# Tuning a helical minibinder against an archaeal response regulator

The target, an archaeal two-component system response regulator: MNSVKILIIDDDEDLIVSTKILLNGNGIEVIGAINGEEGIKKALEEKPDYIFIDIDMPGMDGWETLKKIKSHEELKNIPVAMLTATSLSDSIDREEIEGINDYITKPFTREDIIECLRQVYDF

The starting design, a 67-residue minibinder: SFSIFEGLSEEEIQLLLLAVQAYDRGENNEELFEELYENFDPRTIFYLVLAVVRLRRRRRRRRRRQQ

A model of the two together, with the target as the first chain:
Amino acid sequence: MNSVKILIIDDDEDLIVSTKILLNGNGIEVIGAINGEEGIKKALEEKPDYIFIDIDMPGMDGWETLKKIKSHEELKNIPVAMLTATSLSDSIDREEIEGINDYITKPFTREDIIECLRQVYDF
Amino acid sequence: SFSIFEGLSEEEIQLLLLAVQAYDRGENNEELFEELYENFDPRTIFYLVLAVVRLRRRRRRRRRRQQ
Repeated sequence: MNSVKILIIDDDEDLIVSTKILLNGNGIEVIGAINGEEGIKKALEEKPDYIFIDIDMPGMDGWETLKKIKSHEELKNIPVAMLTATSLSDSIDREEIEGINDYITKPFTREDIIECLRQVYDF
Repeated sequence: SFSIFEGLSEEEIQLLLLAVQAYDRGENNEELFEELYENFDPRTIFYLVLAVVRLRRRRRRRRRRQQ
């Protein structure tokens, strides 16, 4: 059994640490980045199996980060889910955010993460 | 905040703290969390873990500034 590697891009360091704690020992390795630029660098270095991007980040926000990831030939095929504090199902048109595999509303659970992974990776 | 911990038994609070401490030591905490998940909504557990992490970080930053 091989571990699945995910990248979480979120300016809330405590959320990144909390996610690592919640997923510890579940066959999921969590890599954190506190901004979009660091996220892109780590995605190139680590080649994660899935990327989770927080929408609300200062400076380069989650949408800009997604756009840059999808413009990189090495990264564009990595599945992406967006993390949001708002109710995405009510306010965001799927056509406006093409290139996204899923949306997760904060607070999220271990099962929210696992469900995203299972939609792409058959176990 | 103390209010987010209301409704938890002392044993449950200890399990939460042990799970966070196990992570800090590089140890597997899955079984500790499975015990918590039997009794609590997973989103509540997310908030509890986040609260513990934030309290730890505030204490560590205050100590560094005082040095």

The site on the target includes a helix that runs from acidic Glu13 and Asp14 to greasy Ile21 and Leu22, with Asp12 just before it and a loop at Asn24 to Asn26 after it. Alongside lies the stretch from Pro107 to Asp112. The binder meets this surface with three helices.

Every structure and every effect on binding here is a computed prediction, with nothing measured. Each step makes replacements in the binder and compares the result with the running best.

## Step 1: Y23R, R43Q, F46R and R56W

Do Y23R, R43Q, F46R and R56W leave binding unchanged? No, predicted binding falls sharply. The variant has no reliable placement, so its contacts are unknown. In the starting design, Phe46 on helix 3 nestles against the target's Leu15, Leu22, Pro107 and Phe108. A charged arginine plausibly suits that greasy patch poorly, though the other replacements may share the blame.

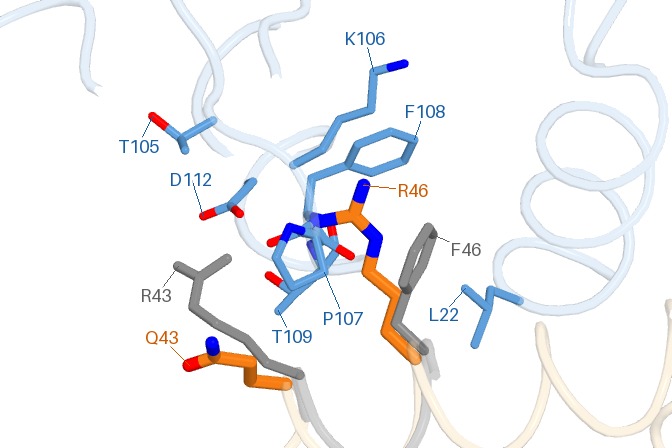
F46R and R43Q near the target's Leu22, Pro107 and Phe108, with the variant laid onto the earlier pose (old side chains gray, new ones orange, target residues blue). Throughout, dashed lines are the polar contacts of just the one model drawn; the text counts only contacts that most of the models share.

## Step 2: N29P, E30A and R43K

What verdict would you give N29P, E30A and R43K? Neutral: predicted binding is about flat. On helix 2, Pro29 gives up asparagine's hydrogen bonds to the target's Ile21 and Asn24, while position 30 remains marginal. Lys43 touches the target's Pro107 but loses arginine's hydrogen bond there and its salt bridge to Asp112. These polar links appear dispensable.

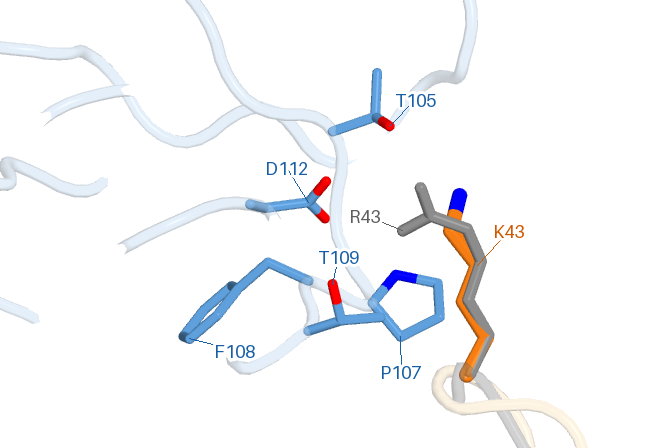
R43K beside the target's Pro107, Thr109 and Asp112.

## Step 3: Y23M, E30S, E34Y and L50M

Where does the variant with Y23M, E30S, E34Y and L50M stand? Behind the running best, in the prediction. On helix 1, Met23 keeps the target's Ile21 but loses tyrosine's contact with Lys20. Ser30 and Tyr34 make no lasting contact, so the salt bridge from Glu34 to the target's Arg110 is gone. Those losses may outweigh Met50's added reach to the target's Leu15.

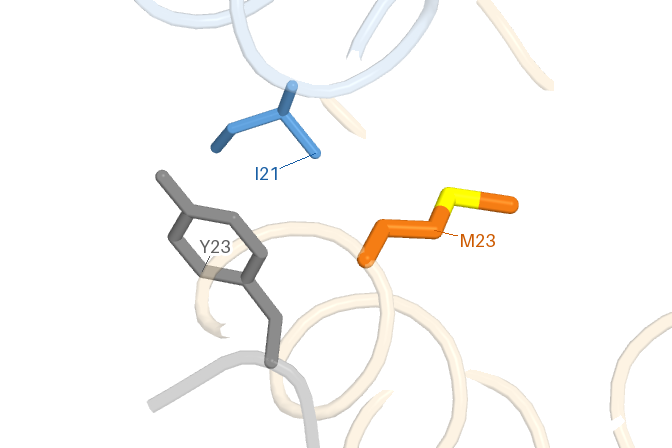
Y23M beside the target's Ile21, with the old binder laid onto the new pose.

## Step 4: F33V and F46M

What would you expect F33V and F46M to do to binding? Strengthen it, says the prediction, and this becomes the running best. Val33 on helix 2 keeps the target's Leu22 but releases Ile21. Met46 keeps the target's Leu22 and Phe108 but releases Leu15 and Pro107. Perhaps trimming two bulky rings lets the helices settle better, since the binder's Ile45 now reaches the target's Leu22 and Glu30 reaches Gly25.

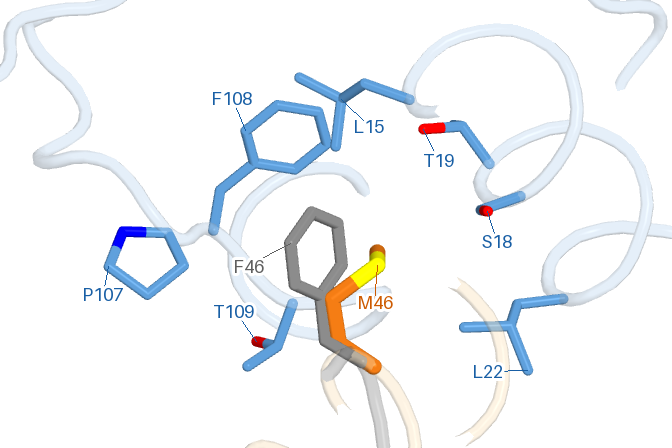
F46M among the target's Leu15, Leu22 and Phe108.

## Step 5: Y23H, E30F, V53E and R54P

Do Y23H, E30F, V53E and R54P leave binding unchanged? No, computed binding drops steeply, and no trustworthy pose emerges. On helix 3, Val53 had rested on the target's Asp14 and Val17, while Arg54 formed salt bridges with Asp12 and Asp14. Glutamate would bring like charges together, and proline both removes a positive charge and tends to break helices. Either could contribute.

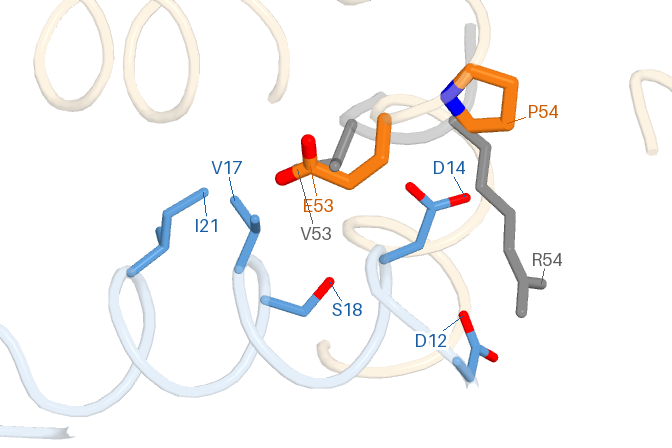
V53E and R54P near the target's Asp12, Asp14 and Val17.

## Step 6: Y23G, L50P and R54Y

How would you judge Y23G, L50P and R54Y? Very unfavourable for predicted binding. Gly23 only grazes the target's Ile21, where tyrosine covered Lys20 too. Pro50 trades the target's Asp14 for Ser18, and Tyr54 touches Asp14 without any salt bridge. The binder's Val20 and Val49 also lose the target's Ile21, suggesting that glycine and proline within helices disturb the wider fit.

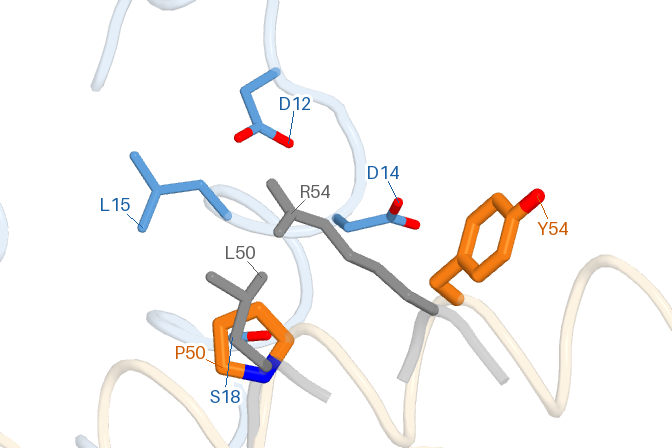
L50P and R54Y near the target's Asp12, Asp14 and Ser18.

## Step 7: R43I, M46H and L50D

Where do R43I, M46H and L50D leave the design? Far behind the running best in modelled binding, with no dependable pose. All three sit on helix 3, where Arg43 lay against the target's Thr109. Histidine brings polarity to the target's Leu22 and Phe108, and aspartate replaces a leucine that rested on the target's Asp14. Both look like chemical mismatches.

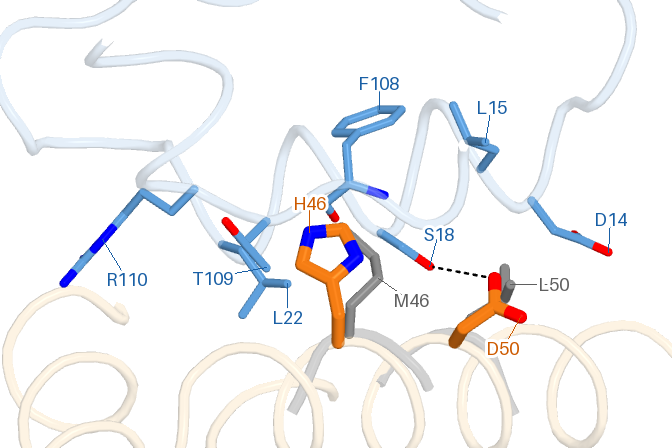
M46H and L50D near the target's Asp14, Leu22 and Phe108.

## Step 8: E30A and V49I

What might E30A and V49I do to binding? Next to nothing, by the prediction, so neither is kept here. On helix 3, Ile49 meets the target's Ser18, Ile21 and Leu22, just as valine did. Ala30 merely brushes the target's Asn24 and Gly25. Small gains and losses elsewhere seem to cancel.

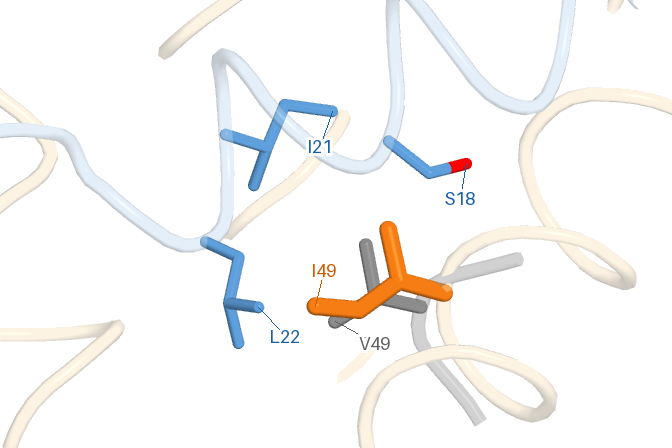
V49I against the target's Ser18, Ile21 and Leu22.

## Step 9: Y23E and R54Y

Do Y23E and R54Y leave binding unchanged? No, predicted binding goes down. Glu23 still lies against the target's Lys20 and Ile21, but Tyr54 hardly reaches Asp14 and cannot replace arginine's salt bridges to it and Asp12. Lost charge pairing is the likelier cause, although glutamate beside a greasy isoleucine may also cost something.

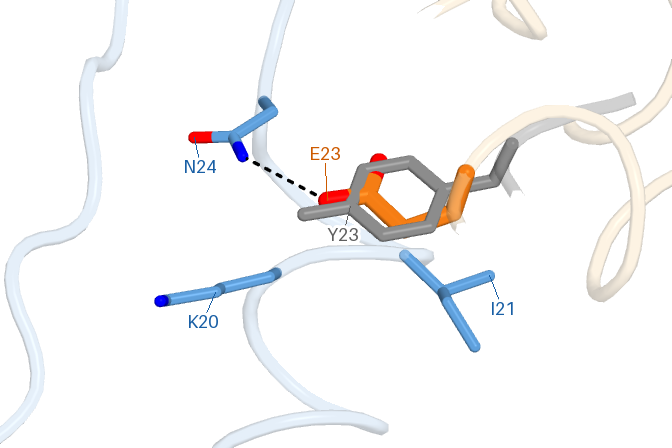
Y23E beside the target's Lys20, Ile21 and Asn24.

## Step 10: E27K, V53P and R54M

What is your verdict on E27K, V53P and R54M? Strongly unfavourable: predicted binding plunges, and the pose is uncertain. Glu27, in a binder loop, had no lasting contact to lose. Suspicion falls on helix 3, where proline could distort the turn facing the target's Val17, and methionine offers no charge to Asp12 and Asp14.

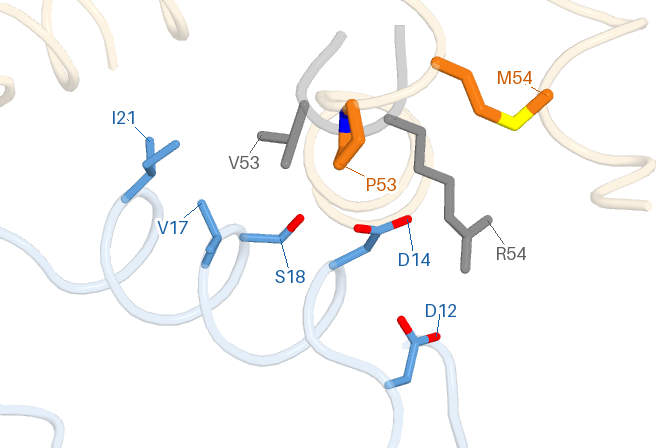
V53P and R54M near the target's Asp12, Asp14 and Val17.

## Step 11: R43V and R57L

Where does the variant with R43V and R57L stand? About level with the running best in computed binding, and it is not kept. Val43 only skims the target's Thr109, on which arginine rested. Leu57 gives up salt bridges to the target's Glu13 and Asp14. These arginines flank the contact face of helix 3, where exposure to water may make their interactions worth little.

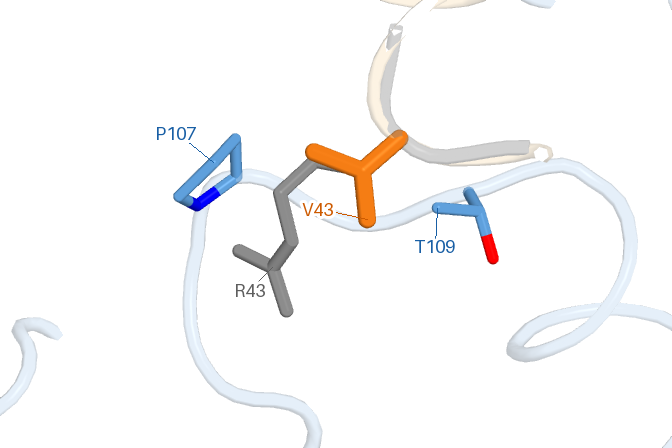
R43V near the target's Pro107 and Thr109.

## Step 12: Y23H, N29P and I45V

What would you expect from Y23H, N29P and I45V? Stronger binding is predicted, making this the running best. His23 covers the target's Lys20 and Ile21 with a smaller ring. Pro29 exchanges hydrogen bonds for a nonpolar contact with the target's Ile21, and sits early in helix 2, where proline is easily accommodated. Val45 withdraws from the target's Leu22, while the binder's Val33 gains Ile21 and Leu50 gains Leu15 and Ser18. The benefit may come from this repacking as a whole.

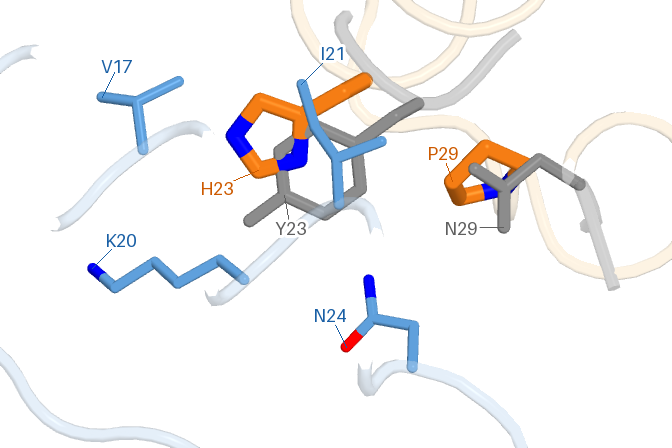
Y23H and N29P around the target's Lys20, Ile21 and Asn24.

## Step 13: E30N and P42F

Do E30N and P42F leave binding unchanged? No, modelled binding weakens. Asn30 gains hydrogen bonds to the backbone of the target's Asn24 and Gly25, and Phe42 keeps proline's contacts with Thr109 and Glu111. However, the binder's Met46 loses the target's Phe108. A bulky ring early in helix 3 may shift the packing, though the contacts offer no firm explanation.

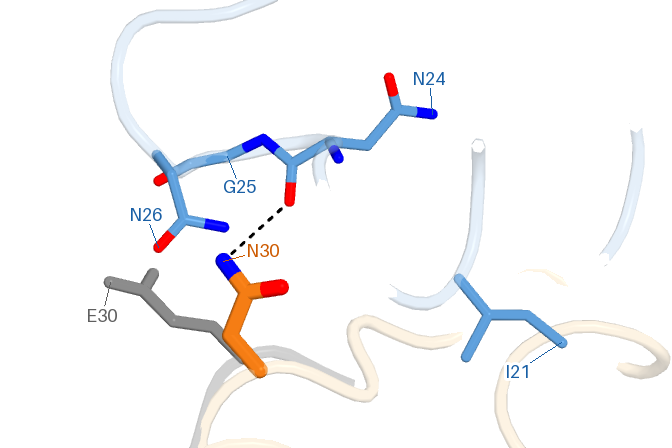
E30N beside the target's Asn24, Gly25 and Asn26.

## Step 14: P42Q, M46S, V53S and R54L

How would you rate P42Q, M46S, V53S and R54L? Very unfavourable, with much weaker predicted binding and no credible pose. All four lie along helix 3. Met46 had spanned the target's Leu15, Ser18, Leu22 and Phe108, a space that small, polar serine is unlikely to fill. Ser53 also offers less to the target's Val17, and Leu54 cannot form a salt bridge with Asp12.

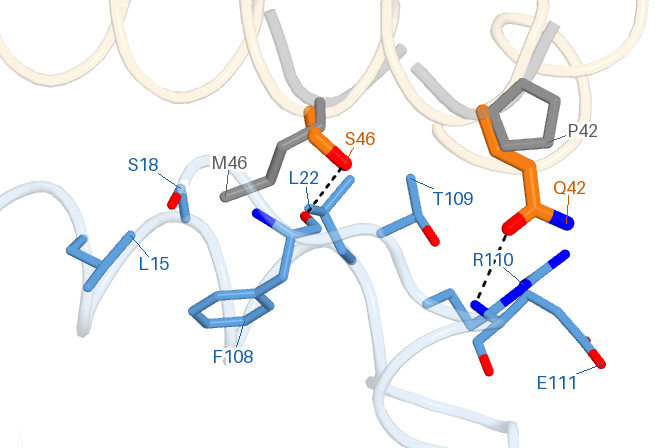
M46S and P42Q near the target's Leu22, Phe108 and Thr109.

## Step 15: E30A, E34D, Y37H and V49I

Where do E30A, E34D, Y37H and V49I put the design? Ahead in predicted binding, so it becomes the running best. Ala30 settles on the target's Gly25, and Ile49 adds Leu22 to valine's contacts with Ser18 and Ile21. On helix 2, Asp34 keeps the salt bridge to the target's Arg110, and His37 still leans on that arginine. E30A and V49I were neutral together in step 8, so the gain may depend on these shorter side chains or on the replacements from step 12.

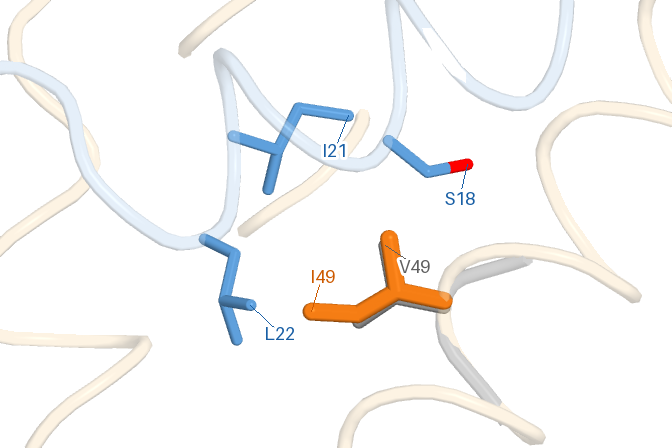
V49I beside the target's Ser18, Ile21 and Leu22.

## Step 16: L17A and R59L

What should L17A and R59L do to binding? Essentially nothing, according to the prediction, and they are not kept. Neither position 17 on helix 1 nor position 59 on helix 3 holds onto the target, before or after, which fits the flat result.

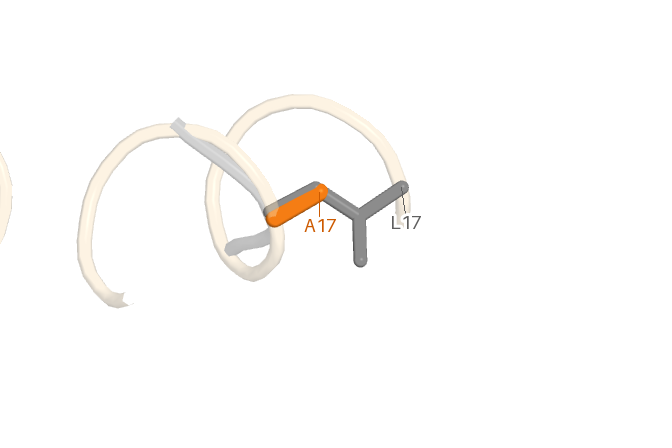
L17A, with no target residue close enough to be drawn.

## Step 17: S9T, R43K and V52G

Do S9T, R43K and V52G leave binding unchanged? No, predicted binding declines. Lys43 stays on the target's Thr109 but loses the hydrogen bond to Pro107's backbone, a loss tolerated in step 2. Positions 9, in a loop, and 52 make no lasting target contact either way. Glycine may loosen helix 3, but these contacts cannot settle the cause.

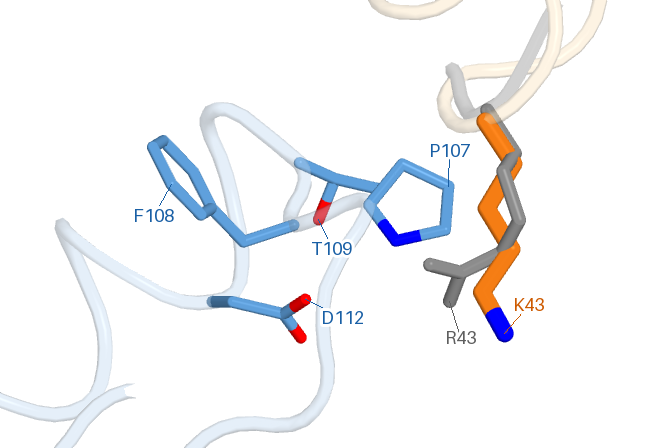
R43K near the target's Pro107 and Thr109.

## The final design

The overall best comes from step 15 and is predicted to bind far better than the start. It carries Y23H, N29P, E30A, F33V, E34D, Y37H, I45V, F46M and V49I.

Its sequence: SFSIFEGLSEEEIQLLLLAVQAHDRGENPAELVDELHENFDPRTVMYLILAVVRLRRRRRRRRRRQQ

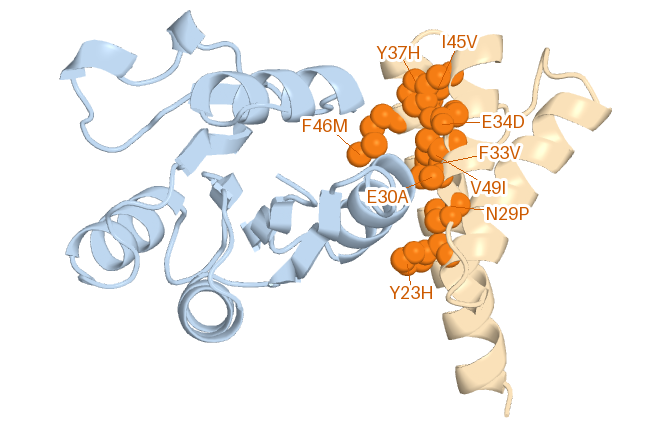
The whole final complex, with the target pale blue, the binder pale orange and side chains that differ from the start as orange spheres.

## What this target wants

The predictions favor nonpolar cover for the target's Ile21, Leu22 and Phe108, supplied by the binder's Val20, Pro29, Val33, Met46 and Ile49. Leu50 and Val53 extend that face toward the target's Asp14, Val17 and Ser18. At the rim, compact His23 lies against the target's Lys20 and Ile21, and little Ala30 meets Gly25.

They also favor arginine at binder position 54, facing the target's Asp12 and Asp14, and an acid at 34, facing Arg110 with His37 alongside. Every variant that removed either charge fared worse, although always with other replacements present. The binder's Arg43 and Arg57 appear more negotiable.

The predictions argue against polar or charged side chains at binder positions 46, 50 and 53, and against proline or glycine in the middle of helix 3. Overall, they favor a snug hydrophobic fit with well-placed charges over extra hydrogen bonds at the edge.